The target is a rhodanese domain-containing protein from Rhodocyclales.

Target sequence: MSKSSHDLVVEAKNLIQEVSLEGARQLIQDGAVVLDVREPEEFSAGHVPGAMNIPRGLLEFKLASVPELNDPNRPILVYCKTSGRAALATAVMQVMGVSSAVSLTGGFDAWVGGGLPVDQPAAIDFE

Starting nanobody, numbered sequentially: QVQLVESGGGLVQAGGSLRLSCTASGRTLSTYWMAWFRQAPGKERDRVSAISPNGNITWYHDSVKGRFTISRDNAKNTVYLQMNSLKPEDTAVYYCAATKEYPGNNEDKYDYWGQGTQVTVSS

Predicted structure:
């Protein structure tokens, strides 16, 4: 009996809080920390303004050393390209005692598709 | 069909404490974001605090941080606002509200509203 990556993502989504694109915008306005769990190359090519980058594969090892992610009074908006890596990240953050995290439904693709601001030196501004 | 009923308001001296409760009937609100708003006489209604469905995420207006605490008990279908170190400027009608998605400050996005409970803080 083995689980696929899809199975793990579905299980994670049943345990976490997800937010729509509009909910994410409102959380950011309310002071949420924005955490991009994509690879550094993805982040450098364009990311949500103000986001910090901790790749999914390093998250568990770096989490305790990032003060912004250990403030119980600040929500954390977690995103990846679509939703899989962010869902897994959010679930593991909860297990590790960082329970104020939510995952962005549709990830960076939804952010770009919604025409929202993108931070990068060479990126086309979709605003 | 869904009714939100606030309770626990009243008259209190400055520096005192009150605990507001908001109990839902007609539907379990365990999957809802809950918020407290307040409206002072002649002022617009303003968001005071919010809490996620599972209680893990909270938000507070700067004017109440450190003094107010939002919590919920989903088994009792109830959300609470513990108000400590009350000031005369906290005098308002307090409303609870519910929505399925995080709405921020946008009142139009809340599906259900209570009737309100008066809190009066005397000096």
């Amino acid at each position: 009996m083995s689980k696929s990556s899809h199975d793990l993502v579905v299980e994670a989504k049943n345990l976490i809080q997800e937010v729509s694109l509009e909910g994410a915008r409102q959380l950011i306005q309310d002071g949420a920390v924005v955490l991009d769990v994509r690879e550094p190359e993805e982040f450098s090519a364009g990311h949500v303004p103000g986001a910090m980058n901790i790749p999914r594969g390093l998250l568990e090892f770096k989490l305790a050393s990032v003060p912004e992610l250990n403030d119980p009074n600040r929500p954390i908006l977690v995103y990846c390209k679509t939703s899989g890596r962010a869902a897994l990240a959010t679930a593991v953050m909860q297990v590790m005692g960082v329970s104020s995290a939510v995952s962005l439904t549709g990830g960076f693709d939804a952010w770009v598709g919604g025409g929202l601001p993108v931070d990068q030196p060479a990126a086309i501004d979709f605003e | 069909q869904v009714q939100l009923v606030e309770s626990g308001g009243g008259l209190v001296q400055a520096g005192g404490s009150l605990r507001l409760s908001c109990t839902a009937s007609g539907r379990t609100l365990s999957t809802y974001w809950m918020a407290w708003f307040r409206q002072a006489p002649g002022k617009e209604r303003d968001r005071v605090s919010a809490i996620s469905p599972n209680g893990n995420i909270t938000w507070y207006h700067d004017s109440v941080k450190g003094r107010f605490t939002i919590s919920r008990d989903n088994a009792k279908n109830t959300v609470y606002l513990q108000m400590n170190s009350l000031k005369p400027e906290d005098t308002a009608v307090y409303y609870c509200a519910a929505t399925k998605e995080y709405p921020g400050n946008n009142e139009d996005k809340y599906d259900y509203w209570g009737q309100g409970t008066q809190v009066t803080v005397s000096s």

All structures and effects on binding described here come from computation rather than experiment.

## Design 1: I57E/E101D/Y102F

Predicted binding is far weaker with I57E/E101D/Y102F. In the starting nanobody, Ile57 in CDR2 rests against target Pro75, Ser100 and Val102. In CDR3, Glu101 hydrogen-bonds to target Ser20, while Tyr102 lies along target Gln26, Leu27 and Asp30, hydrogen-bonding to the last. The variant cannot be placed reliably. A charge in a largely nonpolar site and the missing hydroxyl are both plausible causes.

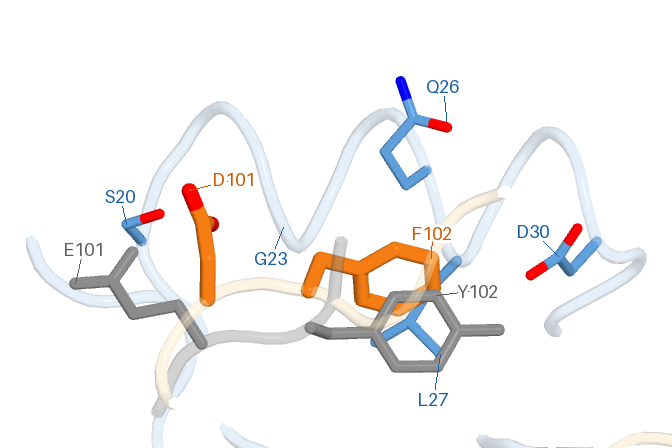
Y102F and E101D are overlaid on the earlier pose, with old side chains gray, new ones orange, and target Ser20, Gly23, Gln26, Leu27 and Asp30 blue. The close-ups each come from a single predicted structure, whose polar contacts are dashed; only those that persist from model to model count as bonds in the text.

## Design 2: E101N

E101N is expected to reduce affinity. Asn101 still touches target Ser20 but loses the hydrogen bond, suggesting that a carboxylate is the better acceptor here. Binder Trp33 also leaves target Gln17, which binder Asn54 now contacts.

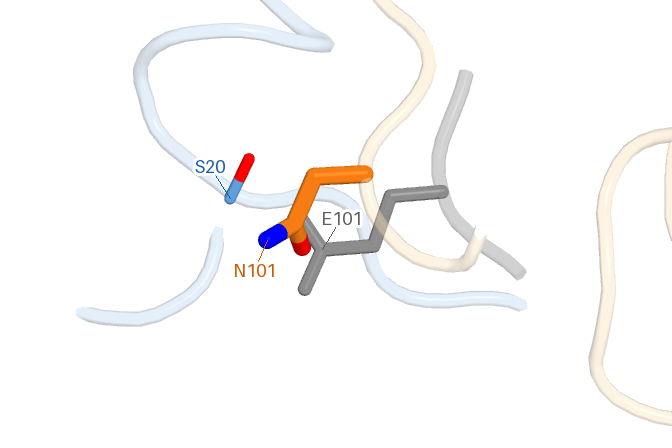
E101N is shown beside target Ser20.

## Design 3: T58L

T58L is predicted to be beneficial, and the variant becomes the parent sequence. Thr58 in CDR2 only grazes target Asn73 and Pro75, and leucine only grazes Pro75, so the contacts do not explain the gain.

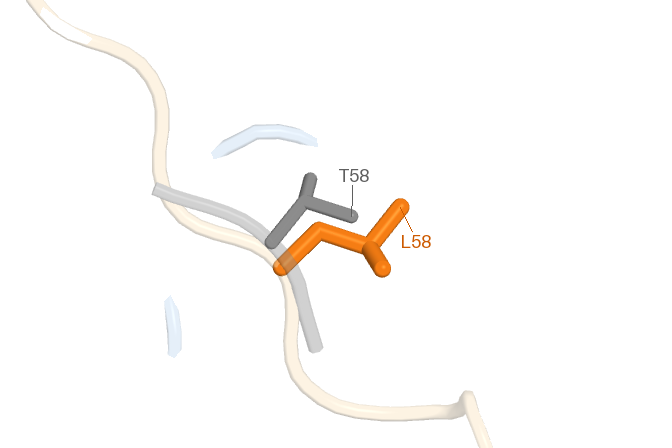
T58L is shown with no target residue close enough to draw.

## Design 4: P53T/I57K/P103G

The combination P53T/I57K/P103G is far inferior by the score and yields no dependable complex. In the parent sequence, Pro53 meets target Gln17, Ile57 occupies the patch around target Pro75, and Pro103 has no lasting contact. Lysine may suit that patch poorly, and removing the prolines may loosen CDR2 and CDR3, but these effects cannot be separated.

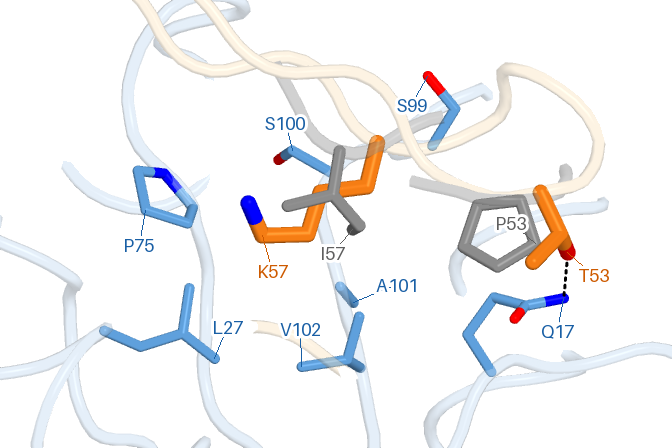
I57K and P53T appear with target residues including Gln17, Pro75, Ser100 and Val102.

## Design 5: N54G/L58E/Y102H

N54G/L58E/Y102H is predicted to be strongly deleterious, leaving the binding mode uncertain. Binder Asn54 and Leu58 are peripheral, whereas Tyr102 covers Gly23, Gln26, Leu27 and Asp30 on a target helix. The smaller, more polar histidine may cover this surface poorly, although the other substitutions could contribute.

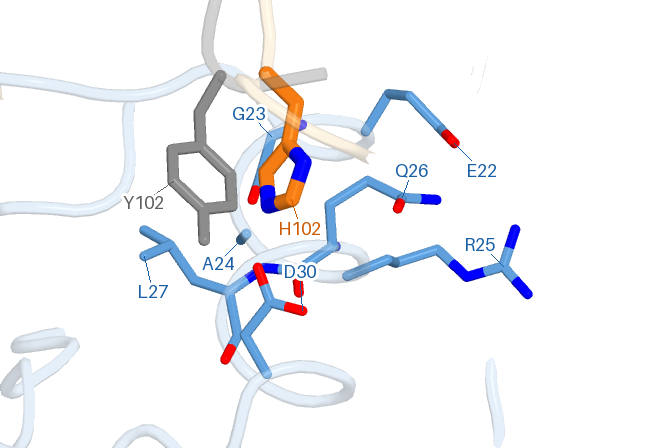
Y102H is overlaid on the earlier pose beside target Glu22 through Leu27 and Asp30.

## Design 6: N56G/I57L/E101D

N56G/I57L/E101D is expected to enhance affinity, and all three substitutions are carried forward. Asp101 keeps the hydrogen bond to target Ser20 and adds bonds to the backbone of Ser20 and Gly23, so the shorter carboxylate appears to fit the start of the helix. Leu57 retains target Pro75 and Ser100 but loses Val102, and Gly56 only brushes target Ser99, against which asparagine had packed.

Elsewhere, binder Ser52 and the Asn54 backbone gain hydrogen bonds to target Gln17, and Asn54 bonds to the backbone of target Ser99. Binder Arg47 loses its salt bridge to target Asp30, and binder Trp59 loses contact with the same residue. No single substitution can be credited.

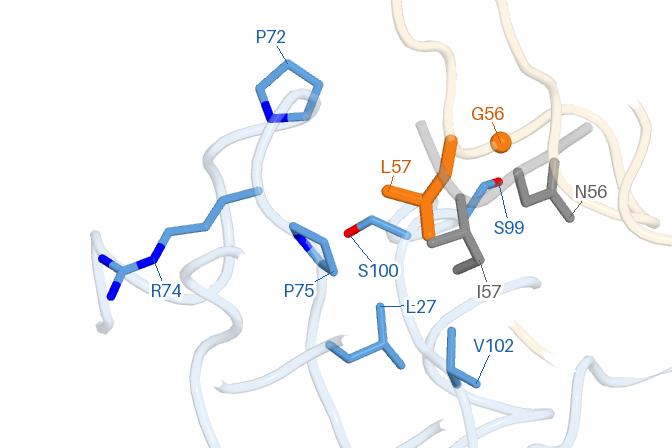
I57L and N56G appear with target residues including Pro75, Ser99, Ser100 and Val102.

## Design 7: N54Q/G56N/Y102N

With N54Q/G56N/Y102N, predicted binding is much weaker and no reliable complex emerges. In the parent sequence, Asn54 hydrogen-bonds to target Gln17, Gln94 and Ser99. Lengthening it or restoring nearby Asn56 could disturb this network, while Asn102 lacks the ring that covers the target helix.

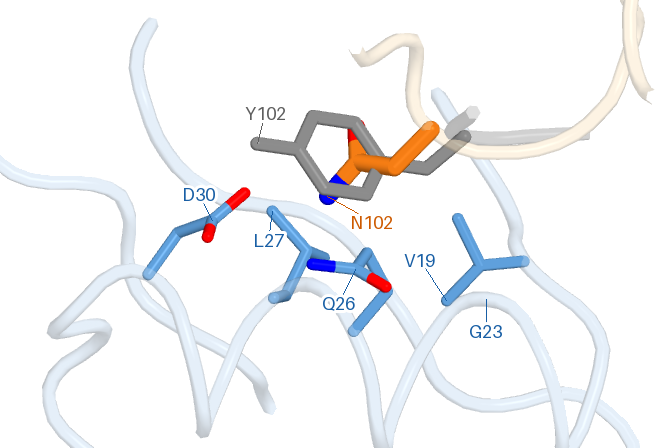
Y102N is overlaid on the earlier pose near target Val19, Gly23, Gln26, Leu27 and Asp30.

## Design 8: N54S/Y102F/K109P

N54S/Y102F/K109P is predicted to be very harmful. It shortens binder residue 54, removes the hydroxyl that binds target Asp30, and eliminates the lysine that forms a salt bridge with target Glu22. Any of these polar losses might matter, but the modelled complex is too uncertain to distinguish them.

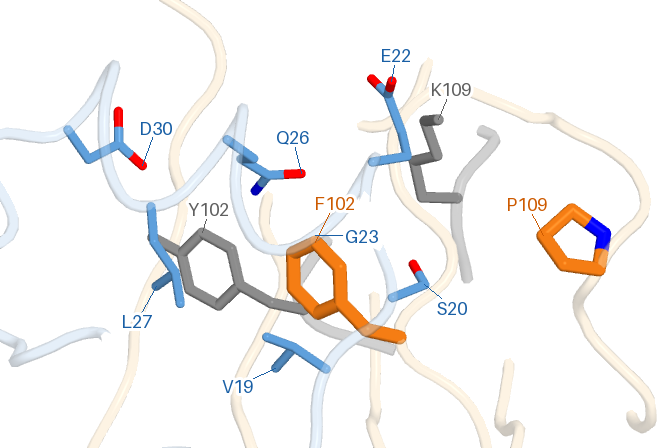
Y102F and K109P are shown with target residues including Glu22, Gln26, Leu27 and Asp30.

## Design 9: Y102A

Y102A alone is expected to reduce affinity greatly. Alanine still touches target Gly23 and Leu27 but reaches neither Gln26 nor Asp30. CDR2 also loses hydrogen bonds to target Gln17 and Ser99, and the return of binder Arg47 and Trp59 to target Asp30 does not compensate. Tyrosine therefore appears to be an anchor, consistent with every combination that replaces it.

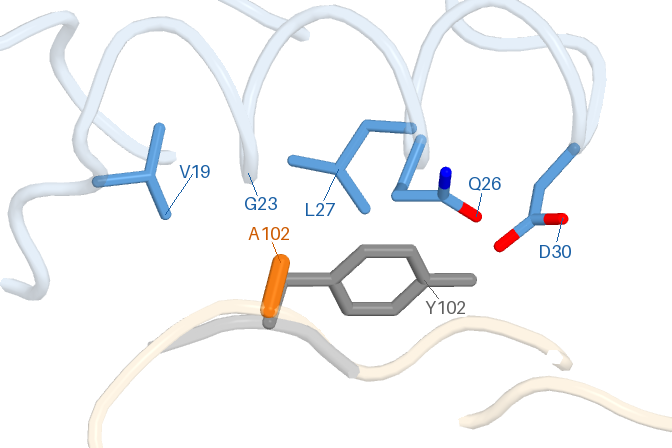
Y102A is shown against target Val19, Gly23, Gln26, Leu27 and Asp30.

## Design 10: E107L

E107L is superior by the score and enters the parent sequence. Neither side chain at this CDR3 position holds a contact with the target, so the effect is presumably indirect. Binder Trp33 regains target Gln17 as binder Ser52 and Asn54 release it, and binder Arg47 and Trp59 re-engage target Asp30.

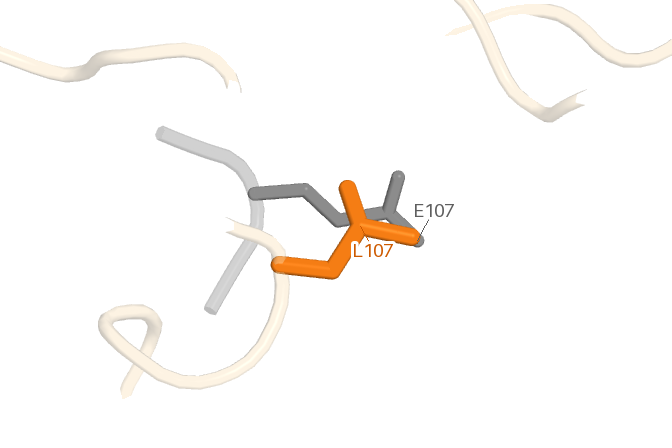
E107L is shown with the old binder overlaid on the new pose and no target residue within drawing range.

## Design 11: W33L

Predicted binding is weaker with W33L. Trp33 in CDR1 spans target Gln17 and Val102, whereas leucine scarcely reaches Gln17. The broad indole probably supplies packing that a new hydrogen bond from binder Asn54 to the backbone of target Ser99 cannot replace.

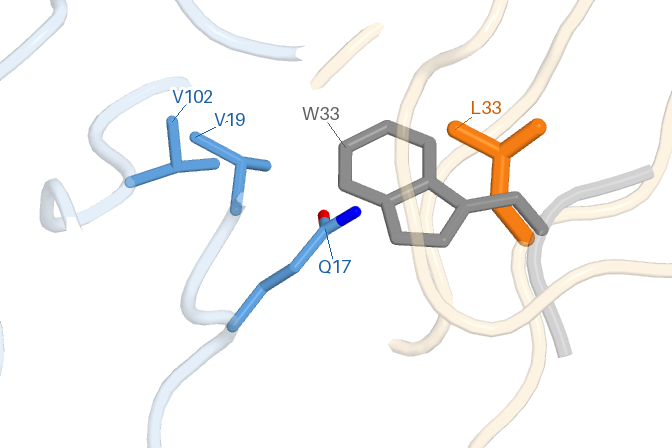
W33L appears beside target Gln17, Val19 and Val102.

## Design 12: S52L

S52L is predicted to be highly deleterious. Ser52 has no persistent contact in the parent sequence, while leucine reaches target Gln17, Ser100 and Val102. However, binder Trp33 loses target Gln17, and binder Tyr102 loses target Gly23. The added bulk may displace more valuable contacts than it creates.

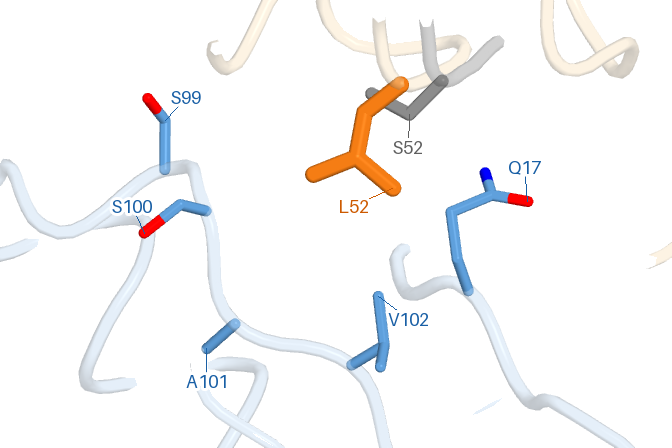
S52L is shown with target Gln17 and Ser99 through Val102.

## Design 13: P103G

P103G is inferior by the score. Both residues only skim target Gln26, so proline may serve mainly to stiffen the loop beside binder Tyr102. Binder Trp33 loses target Gln17, and added hydrogen bonds to target Ser99 and Gly23 bring no net benefit.

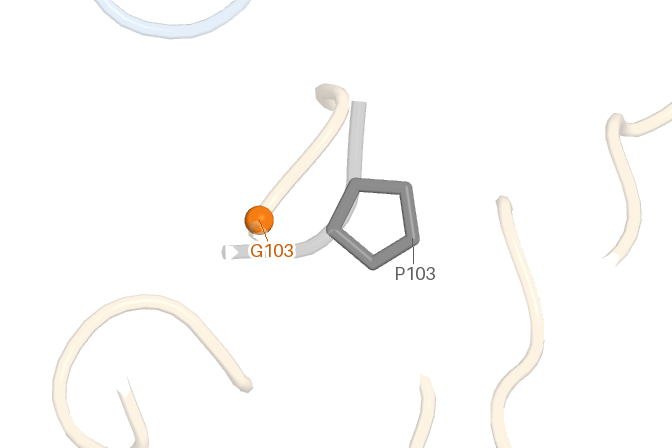
P103G is shown with no target residue near enough to include.

## Design 14: L58T

The reversion L58T is predicted to be neutral, and the parent sequence keeps leucine. Neither residue maintains a target contact. The earlier advantage of leucine thus seems not to persist in this background.

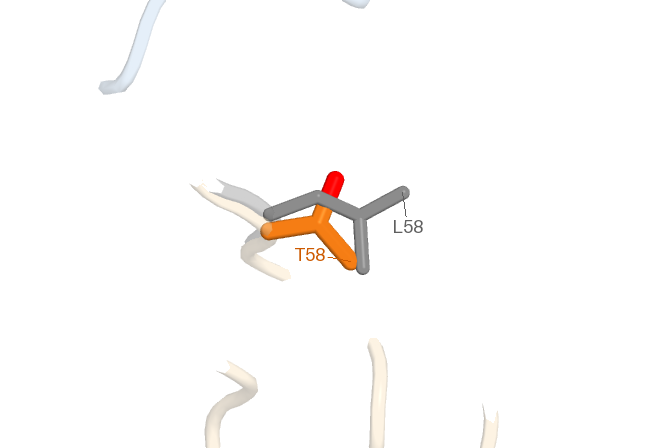
L58T is shown with no target residue within drawing range.

## Design 15: L57F

L57F is expected to reduce affinity sharply. Both side chains lie against target Leu27, Pro75 and Ser100, so the contacts alone offer no explanation. The larger, flat ring may fit this patch less well than a branched aliphatic group.

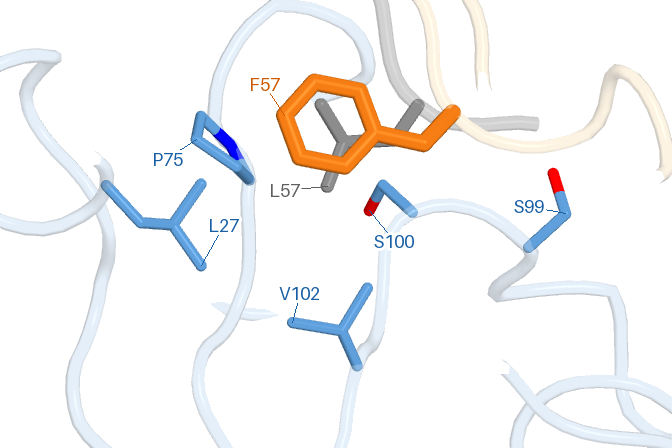
L57F appears among target Leu27, Pro75, Ser99, Ser100 and Val102.

## Design 16: D101P

With D101P, predicted binding is far weaker and the binder has no well-defined placement. Asp101 hydrogen-bonds to both the side chain and the backbone of target Ser20. Proline lacks the carboxylate and may also distort the loop that presents binder Tyr102.

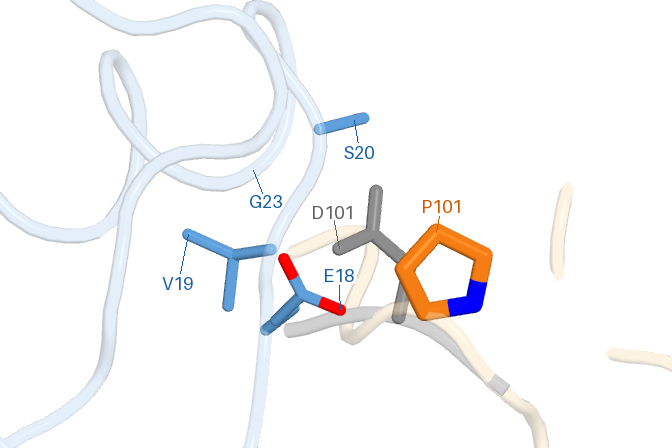
D101P is overlaid on the earlier pose near target Glu18, Val19, Ser20 and Gly23.

## What the predictions favor

The best sequence is design 10, which carries N56G/I57L/T58L/E101D/E107L. Its complex is modelled with confidence, and its predicted binding is far stronger than that of the starting nanobody.

Final sequence: QVQLVESGGGLVQAGGSLRLSCTASGRTLSTYWMAWFRQAPGKERDRVSAISPNGGLLWYHDSVKGRFTISRDNAKNTVYLQMNSLKPEDTAVYYCAATKDYPGNNLDKYDYWGQGTQVTVSS

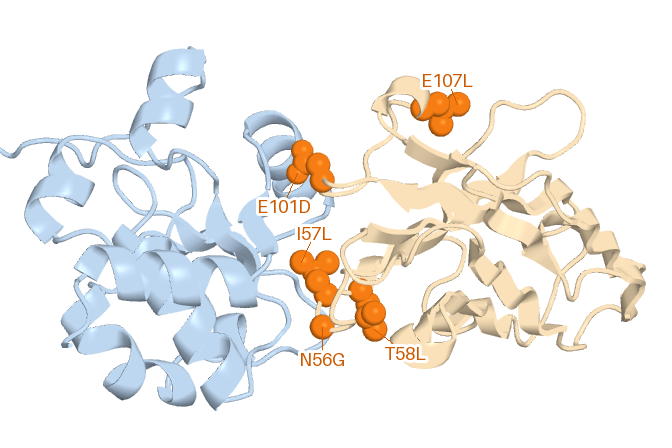
The final complex shows the target in pale blue and the binder in pale orange, with substituted side chains as orange spheres.

Along the target helix, the predictions favor tyrosine at binder position 102, where it packs broadly and hydrogen-bonds to target Asp30. Beside it they favor a carboxylate at 101 for target Ser20, with aspartate also reaching the backbone. Binder Arg47 and Lys109 pair with target Asp30 and Glu22, respectively, and binder Pro53 and Trp59 add packing, although none of these four is tested alone.

On the adjoining surface, the predictions favor a branched aliphatic residue at binder position 57 against target Leu27, Pro75 and Ser100, and tryptophan at 33 over target Gln17 and Val102. A small residue at binder position 52 and proline at 103 appear to support these contacts. The changes to avoid in the binder are replacing Tyr102, removing the carboxylate at 101, shrinking Trp33, adding bulk at 52, and placing phenylalanine or, less certainly, a charge at 57.